# Reading the interface of a minibinder and an acetyltransferase

The starting design is an 84-residue minibinder modelled against an acetyltransferase from Bacilli, whose sequence here may be a single domain. None of these binders has been made or tested, so every structure and binding effect is a prediction.

Target: MMIIHPLAPYRQQVVPLFQRLWGATDMVVSSGQYDIRNLDGFVAVVEQQIVGVLSYVIKPDELEIISLDSLRPNQGIGSQLMHAAEQLVQEQQLQRIAVITTNDNLHALAFYQKRGYQIRAVFPDAVAKARAIKPEIPLVAENGLLIRDELQLAKKIQE

Starting design: MYYGRNERFWRLYQALLEEGNLTPEQFADRILEKAEENGGEREDYEAALFVLEVYADTVLGLTEEEKERIEEVLEELEEKIREQ

Modelled complex:
């Protein structure tokens, strides 16, 4: 039913969707500044409709997930996209897979840890640097927590 | 991710997906009808507008006719919002 595809053939659909969902195509995290217009990734497709997007960059020893979005909650879309990314890590003989999220994003923290990711680094107040580049980043999340710190989570794939 | 938009959007999106087997043109027509059925207030049209925009961004293989119908309904929803 759900099929995971490379992102590139779907970029013309993904870029406007990203702009609509997030108000911008670029993403700023402690590891760099990225843009969905030129990232590699995967899309999840159900019945000819895009239902999820994962974007990444490959670094010398790891794949870094830059974004992970699901349009339909609780249907395993995020898990399927993560599985595809982890399989790519194995195929490329990379050591690990990593992702940065913020302190306020409790759902993401729970999601990654349940899948074997562990906190590898904490960047206190790192969102202040991102906000200097992207002033539109809110100070407070909808759940009432300050959007302040970045946490890197990682999972070792190769033994 | 759209958990931060209002719950009205997500309920409307799920309701239309559950109807199933809608062509893109039927989806566009149905979203407009649903906004009226839900009360026809500004918030109903705003939710419908956003749902249709996301749908249009995500549906693969739209024909020119389907795109035109979607754009017609988007314009109609925008007019309804302005009339409020």
């Amino acid at each position: 039913m759900m099929i995971i595809h490379p992102l590139a053939p779907y970029r013309q659909q993904v870029v406007p969707l990203f702009q609509r969902l997030w108000g911008a195509t670029d993403m700023v995290v402690s590891s760099g500044q990225y843009d969905i217009r030129n990232l590699d990734g995967f899309v999840a497709v159900v019945e000819q409709q895009i239902v999820g997007v994962l974007s990444y960059v490959i670094k010398p020893d790891e794949l870094e997930i830059i974004s992970l979005d699901s349009l339909r909650p609780n249907q395993g879309i995020g898990s399927q996209l993560m599985h595809a990314a982890e399989q790519l890590v194995q195929e490329q003989q990379l050591q690990r897979i990593a992702v940065i999220t913020t302190n306020d994003n409790l759902h993401a923290l729970a999601f990654y840890q349940k899948r074997g990711y562990q906190i590898r680094a904490v960047f206190p107040d790192a969102v202040a640097k991102a906000r200097a580049i992207k002033p539109e980043i809110p100070l407070v999340a909808e759940n009432g927590l300050l959007i302040r710190d970045e946490l890197q989570l990682a999972k070792k794939i190769q033994e | 991710m759209y958990y931060g938009r209002n719950e009205r959007f997500w309920r409307l999106y799920q309701a239309l997906l559950e109807e199933g087997n809608l062509t893109p043109e039927q989806f566009a027509d149905r979203i407009l009808e649903k906004a009226e059925e839900n009360g026809g207030e500004r918030e109903d049209y705003e939710a419908a507008l956003f749902v249709l925009e996301v749908y249009a961004d995500t549906v693969l293989g739209l024909t020119e006719e389907e795109k035109e119908r979607i754009e017609e309904v988007l314009e109609e929803l925008e007019e309804k919002i302005r009339e409020q």

The binder's helix 3 lies against target L17 and R20 and the strand carrying Q49 and I50, and the following loop reaches target Y10, V45 and Q48. Helix 1 meets the target loop at L71 and R72, while the binder's N-terminal loop touches target W22 and P73. Each variant is built on, and compared with, the best design so far, called the template.

## 1. Y55L

Problem: What happens when Y55L replaces an aromatic ring in helix 3 with a branched hydrocarbon?

Solution: Predicted binding is essentially unchanged, and the template stays. Binder Y55 rests against target Q49, whereas leucine hardly reaches it, so that contact seems to contribute little.

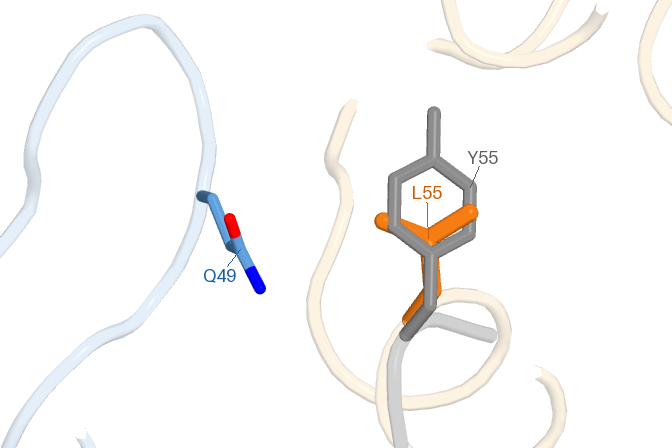
Y55L beside target Q49, with the old side chain gray, the new one orange and target residues blue. Each close-up shows one of several predicted models, with close polar atoms joined by dashes; only those that persist from model to model count as bonds in the text.

## 2. D57I

Problem: D57I makes an acidic position in helix 3 nonpolar. How does the variant fare?

Solution: It is predicted to bind more tightly and becomes the template. Aspartate touches target L17 and forms a salt bridge with R20. Isoleucine gives up the bridge but lies against Q13, P16 and L17 of the target helix, while binder V54 gains contact with target L71. Covering this largely nonpolar patch appears to be worth more than the charge pair.

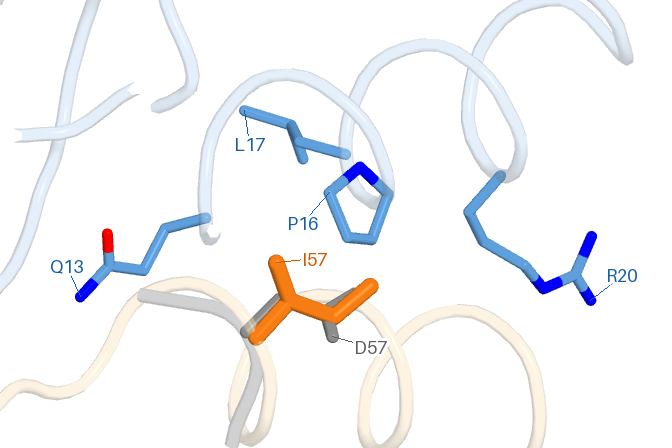
D57I with target Q13, P16, L17 and R20.

## 3. Y13L+L17D

Problem: What follows when Y13L+L17D removes a ring and adds a negative charge in helix 1?

Solution: The modelled interface is about as good as before, so neither change is kept. Binder position 13 trades a hydrogen bond to target Q49 and contact with L71 for contact with R72. Binder D17 adds a salt bridge to that same arginine. Gains and losses may cancel, though their separate effects are unknown.

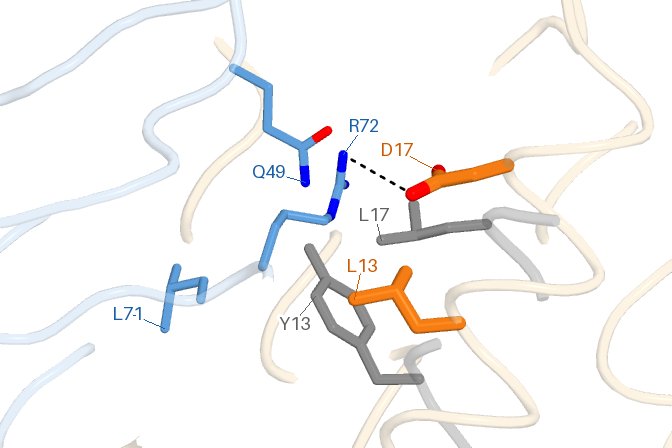
Y13L+L17D with target Q49, L71 and R72.

## 4. I57M+L60W

Problem: I57M+L60W puts a flexible side chain in helix 3 and a bulky one in the following loop. What is the effect?

Solution: This is a predicted loss, and the template stands. Methionine exchanges contact with target P16 for R20, against which binder E53 no longer packs. Tryptophan reaches target V45 and Q49 but leaves I50. Both may fit less snugly than the branched residues they replace, but either could account for the result.

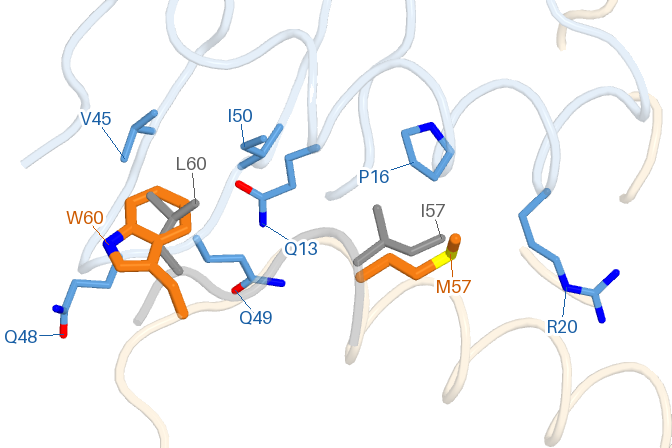
I57M+L60W with target Q13, P16, R20, V45, Q48, Q49 and I50.

## 5. R5A

Problem: Does R5A, which removes a positive charge from the binder's N-terminal loop, make a difference?

Solution: No clear difference is predicted, and the change is set aside. Arginine only grazes target E142, and alanine only grazes target L21, so there seems little to lose here. Binder V54 also slips off target L71 at no evident cost.

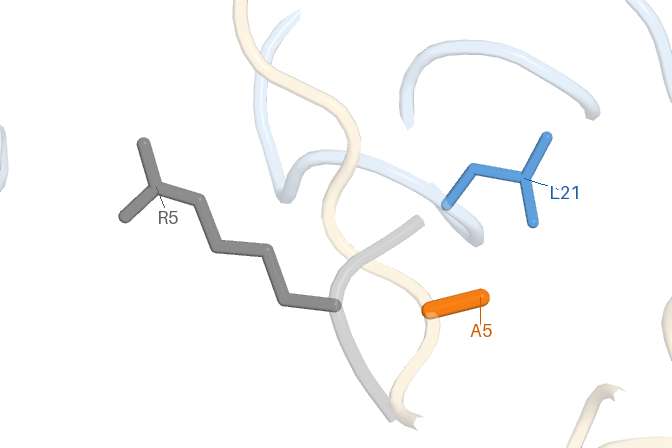
R5A near target L21, with the old binder laid onto the new pose.

## 6. V54W

Problem: How does the interface respond when V54W enlarges a nonpolar residue in helix 3?

Solution: The variant is expected to be a weaker binder, so valine stays. Tryptophan keeps the contact with target L71 and adds L21, and binder Y2 gains target W22. These extra contacts do not explain the loss, although so large a ring may be awkward to accommodate.

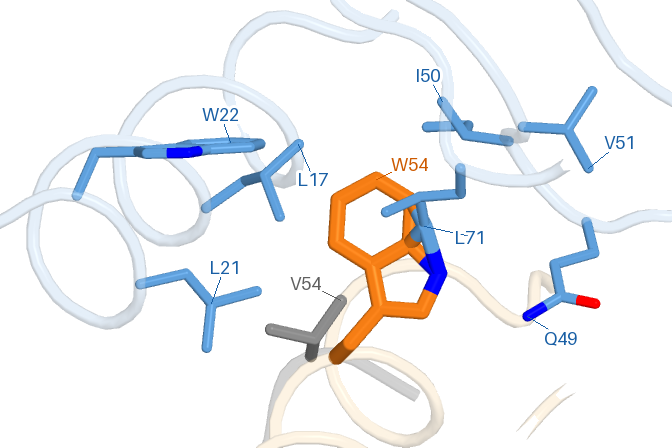
V54W among target L17, L21, W22, I50 and L71.

## 7. Y13Q

Problem: Y13Q swaps a ring in helix 1 for a flexible amide. Which way does predicted binding move, if at all?

Solution: The result is a predicted gain, and Y13Q joins D57I in the template. Tyrosine hydrogen-bonds to target Q49 and leans on L71, while glutamine hydrogen-bonds to the backbone of L71. An amide may suit this loop's backbone well enough to outweigh the lost contacts, including that of binder V54 with target L71.

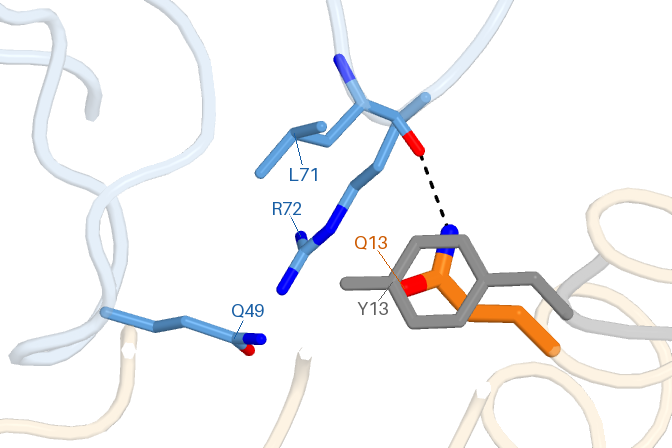
Y13Q with target Q49, L71 and R72.

## 8. F50D+L60A

Problem: What comes of F50D+L60A, which adds an acid to helix 3 and shortens a side chain in the next loop?

Solution: The modelled interface deteriorates sharply, and both changes are dropped. Aspartate replaces the ring's packing against target R20 with a salt bridge. Alanine retains the backbone hydrogen bond with target Q48 but loses Y10, Q13 and I50, and the binder shifts. Lost nonpolar contact is a plausible cause, at either site or both.

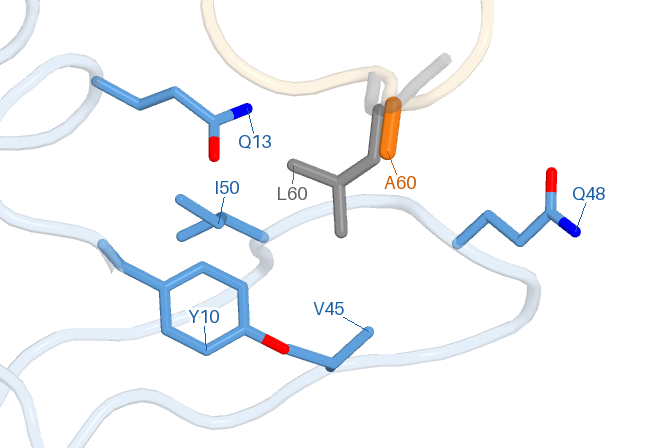
L60A with target Y10, Q13, V45, Q48 and I50.

## 9. Y2A

Problem: Y2A cuts a ring near the binder's N-terminus down to a methyl group. What is expected?

Solution: Computed binding holds steady, and the template keeps tyrosine. That ring only brushes target L68, D69 and N105, while alanine settles against W22. The tyrosine appears dispensable in this pose.

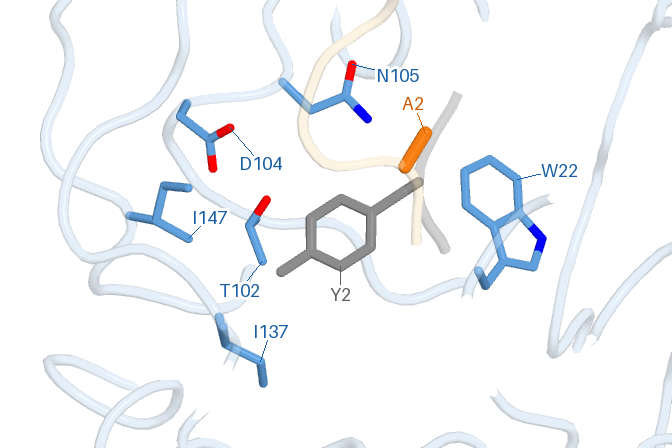
Y2A with target W22, T102, D104 and N105.

## 10. T58F

Problem: How does T58F, replacing a small hydroxyl-bearing residue in helix 3 with an aromatic one, turn out?

Solution: The variant is predicted to bind far more weakly and is discarded. Threonine nestles against target L17 and I50, hydrogen-bonds to Q49 and pairs its backbone with that of I50. The phenylalanine variant cannot be placed reliably, so its contacts are uncertain. The ring probably lacks room in this close approach to the strand.

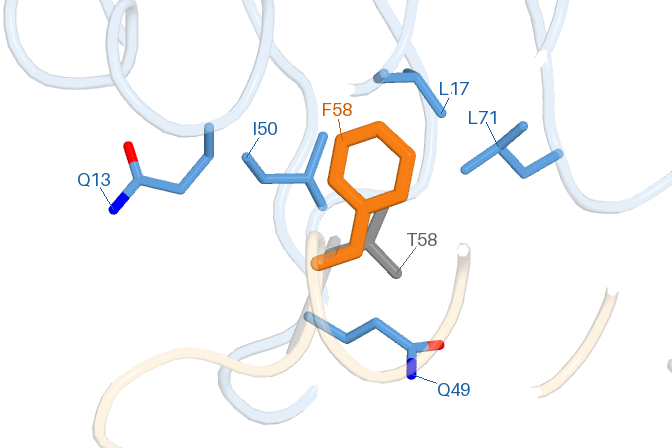
T58F with target Q13, L17, Q49, I50 and L71.

## 11. Y2R

Problem: What does a positive charge do when Y2R introduces it into the binder's N-terminal loop?

Solution: Predicted affinity stays about level, leaving the template as it is. Unlike the loosely placed tyrosine, arginine contacts target W22, makes a backbone hydrogen bond with L68 and forms a salt bridge with D69. Binder M1 gains target F111, while binder I57 loses target Q13. The contacts alone do not explain the lack of benefit.

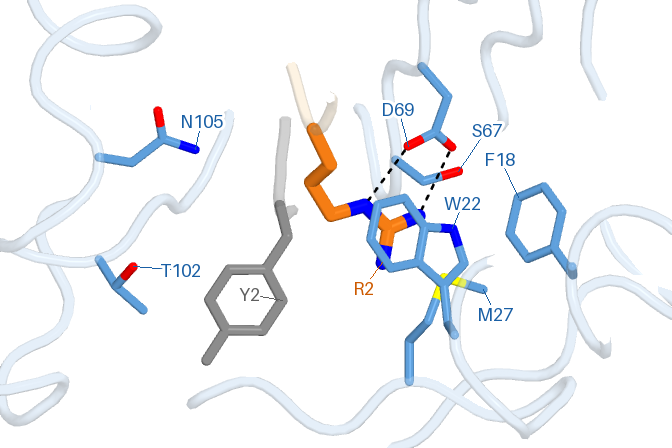
Y2R with target F18, W22, S67 and D69.

## 12. R5L+F50A

Problem: R5L+F50A makes a binder loop residue nonpolar and removes a ring from helix 3. How does the pair fare?

Solution: The modelled interface improves, and both changes enter the template. Alanine gives up most of the ring's contact with target R20, and leucine merely skims R20 and L21. The binder shifts, however: its M1 meets target E142, and its Y2 packs against target L21 and hydrogen-bonds to D69. The gain may come from this reseating, and neither change can be credited alone.

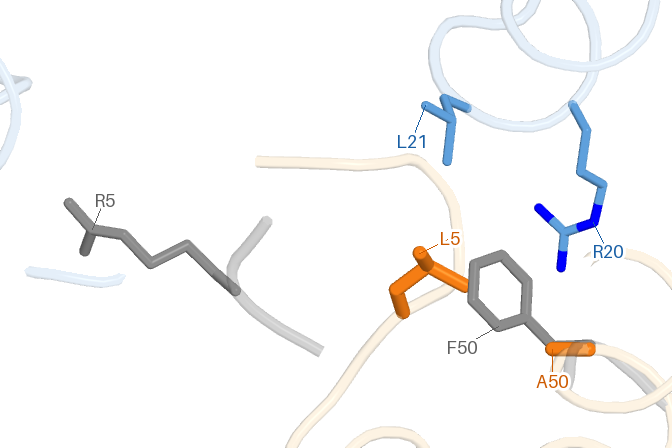
R5L+F50A near target R20 and L21, with the old binder laid onto the new pose.

## 13. Q13R+T58V

Problem: What results when Q13R+T58V adds a charge to helix 1 and swaps a hydroxyl for a methyl in helix 3?

Solution: A weaker binder is expected, so the template is retained. Arginine preserves the hydrogen bond to the target L71 backbone but brings positive charge close to R72. Valine preserves threonine's packing and backbone pairing but loses the hydrogen bond to target Q49. Repulsion, the missing bond or both could be responsible.

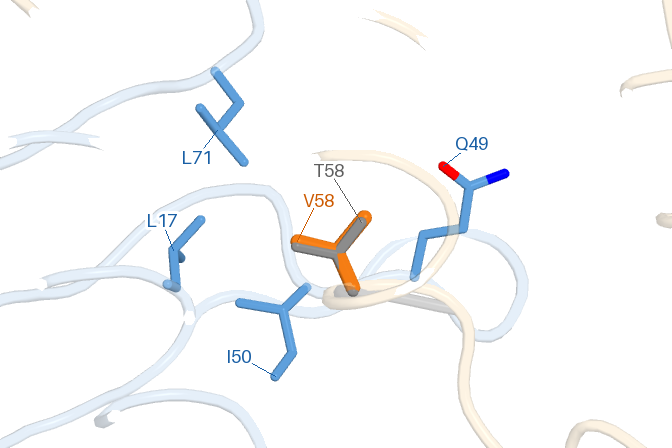
T58V with target L17, Q49, I50 and L71.

## 14. W10S

Problem: W10S exchanges a large ring in helix 1 for a small polar group. What follows?

Solution: A loss is predicted, and tryptophan stays. It spans target L71 and P73, whereas serine touches only P73. The pose moves, and despite some new contacts, binder Y2 leaves target L21 and W22 and binder M1 leaves target E142. The broad ring probably steadies the binder on this nonpolar stretch of loop.

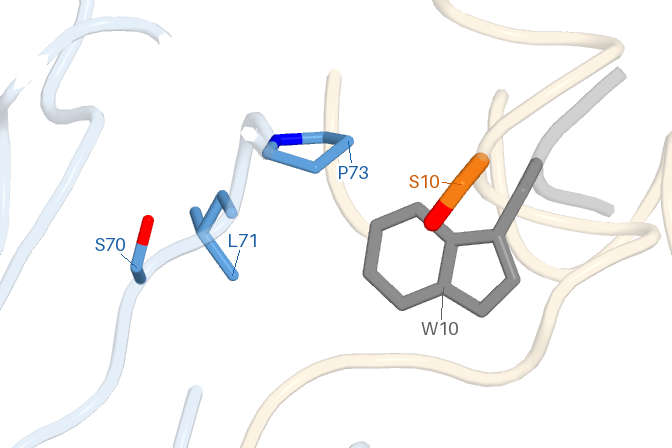
W10S with target S70, L71 and P73.

## 15. I57L

Problem: Does it matter that I57L moves a side-chain branch in helix 3?

Solution: The two are predicted to bind about equally, and isoleucine remains. Leucine covers the same target residues, P16, L17 and R20, and adds a backbone hydrogen bond to target Q13. Either branched hydrocarbon seems to suit the patch.

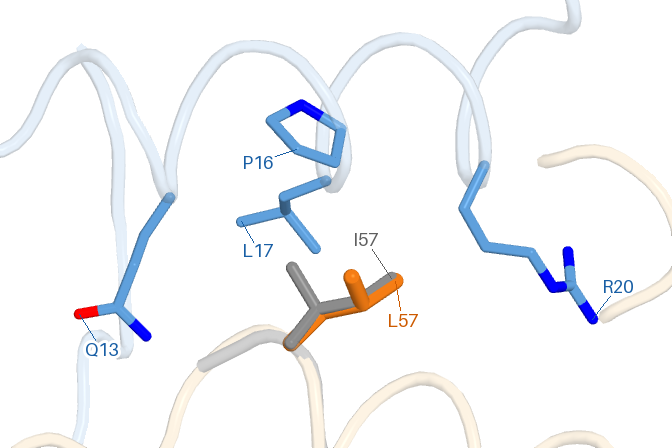
I57L with target Q13, P16, L17 and R20.

## 16. L60V

Problem: What is the effect of L60V, which takes one carbon from a side chain just beyond helix 3?

Solution: Modelled binding is much the same, so leucine is kept. Valine holds target Y10 and Q48, including the backbone hydrogen bond, but loses Q13 and I50. New backbone hydrogen bonds from binder I57 and V59 to target Q13 may compensate.

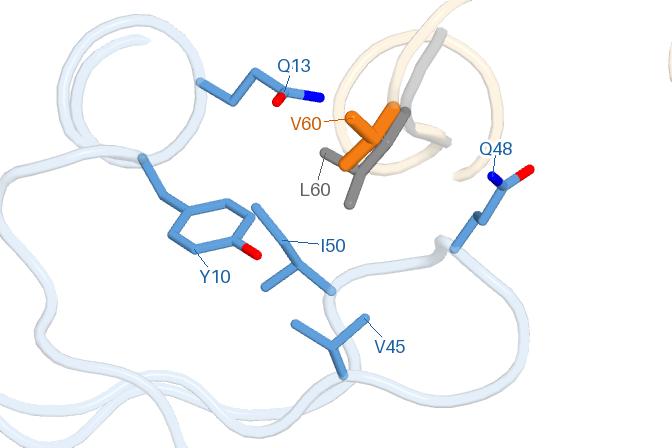
L60V with target Y10, Q13, V45, Q48 and I50.

## 17. L60I

Problem: L60I reshapes the same loop residue without altering its size. How does it compare?

Solution: Neither gain nor loss is predicted, and the template stands. Isoleucine keeps target Y10, Q48 and I50 and trades Q13 for V45. The backbone bond with target Q48 persists, and the site appears tolerant of different branching.

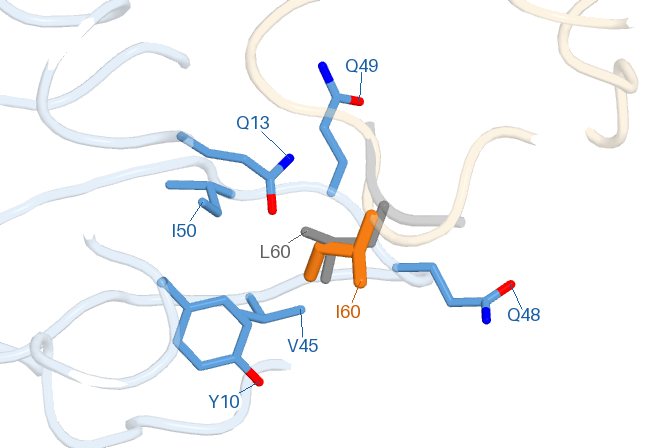
L60I with target Y10, Q13, V45, Q48 and I50.

## 18. V59Q

Problem: What happens when V59Q makes the neighboring binder loop residue polar?

Solution: Expected binding is comparable, and valine stays. Packing against target Q49 gives way to a hydrogen bond with the backbone of target Q48, apparently an even exchange.

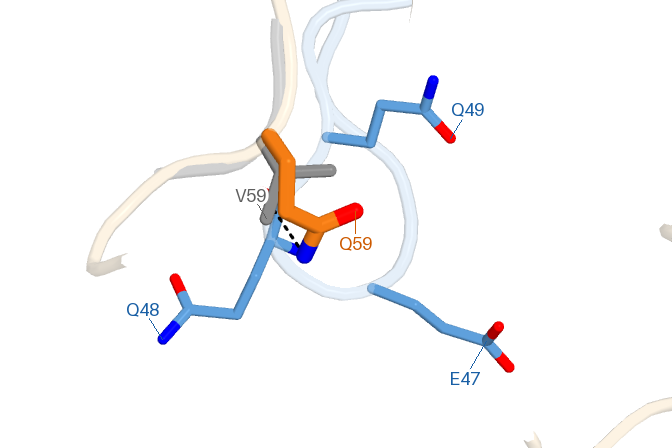
V59Q with target E47, Q48 and Q49.

## The resulting design and what the target wants

The best design carries R5L+Y13Q+F50A+D57I. It is predicted to bind far more tightly than the start, and its interface is modelled with confidence.

Final design: MYYGLNERFWRLQQALLEEGNLTPEQFADRILEKAEENGGEREDYEAALAVLEVYAITVLGLTEEEKERIEEVLEELEEKIREQ

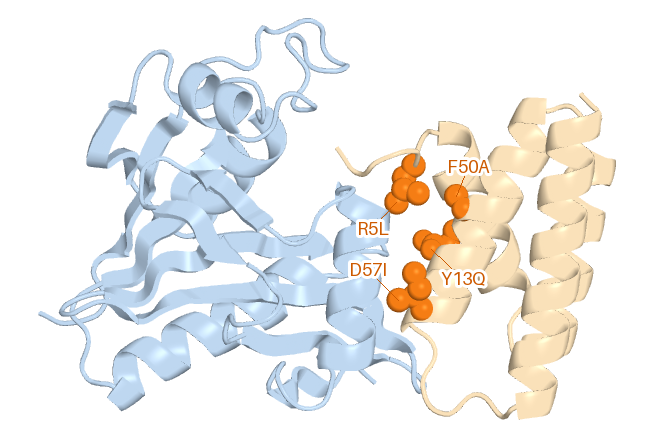
The whole final complex, with the target pale blue, the binder pale orange and side chains that differ from the start as orange spheres.

The predictions favor a close fit where binder helix 3 runs into its loop. Position 57 does well with isoleucine or leucine over target P16 and L17. Position 58 favors threonine, compact enough for backbone pairing with target I50 and able to hydrogen-bond to Q49. Position 60 accepts leucine, isoleucine or valine against target Y10 and Q48.

Along the target loop from L71 to P73, they favor a broad ring at binder position 10, a neutral amide at 13 and valine over tryptophan at 54. Binder L5 and A50 are favored as a pair, while positions 2, 55 and 59 tolerate the alternatives tried.

The predictions argue against bulky rings at binder positions 54 and 58 and against shrinking W10 to serine. Paired changes suggest, less certainly, avoiding alanine or tryptophan at 60, losing the hydroxyl at 58, and placing positive charge beside target R72. No variant that adds a salt bridge gives a predicted gain, so well-sized nonpolar side chains and neutral hydrogen bonds look like the better first choices on this surface.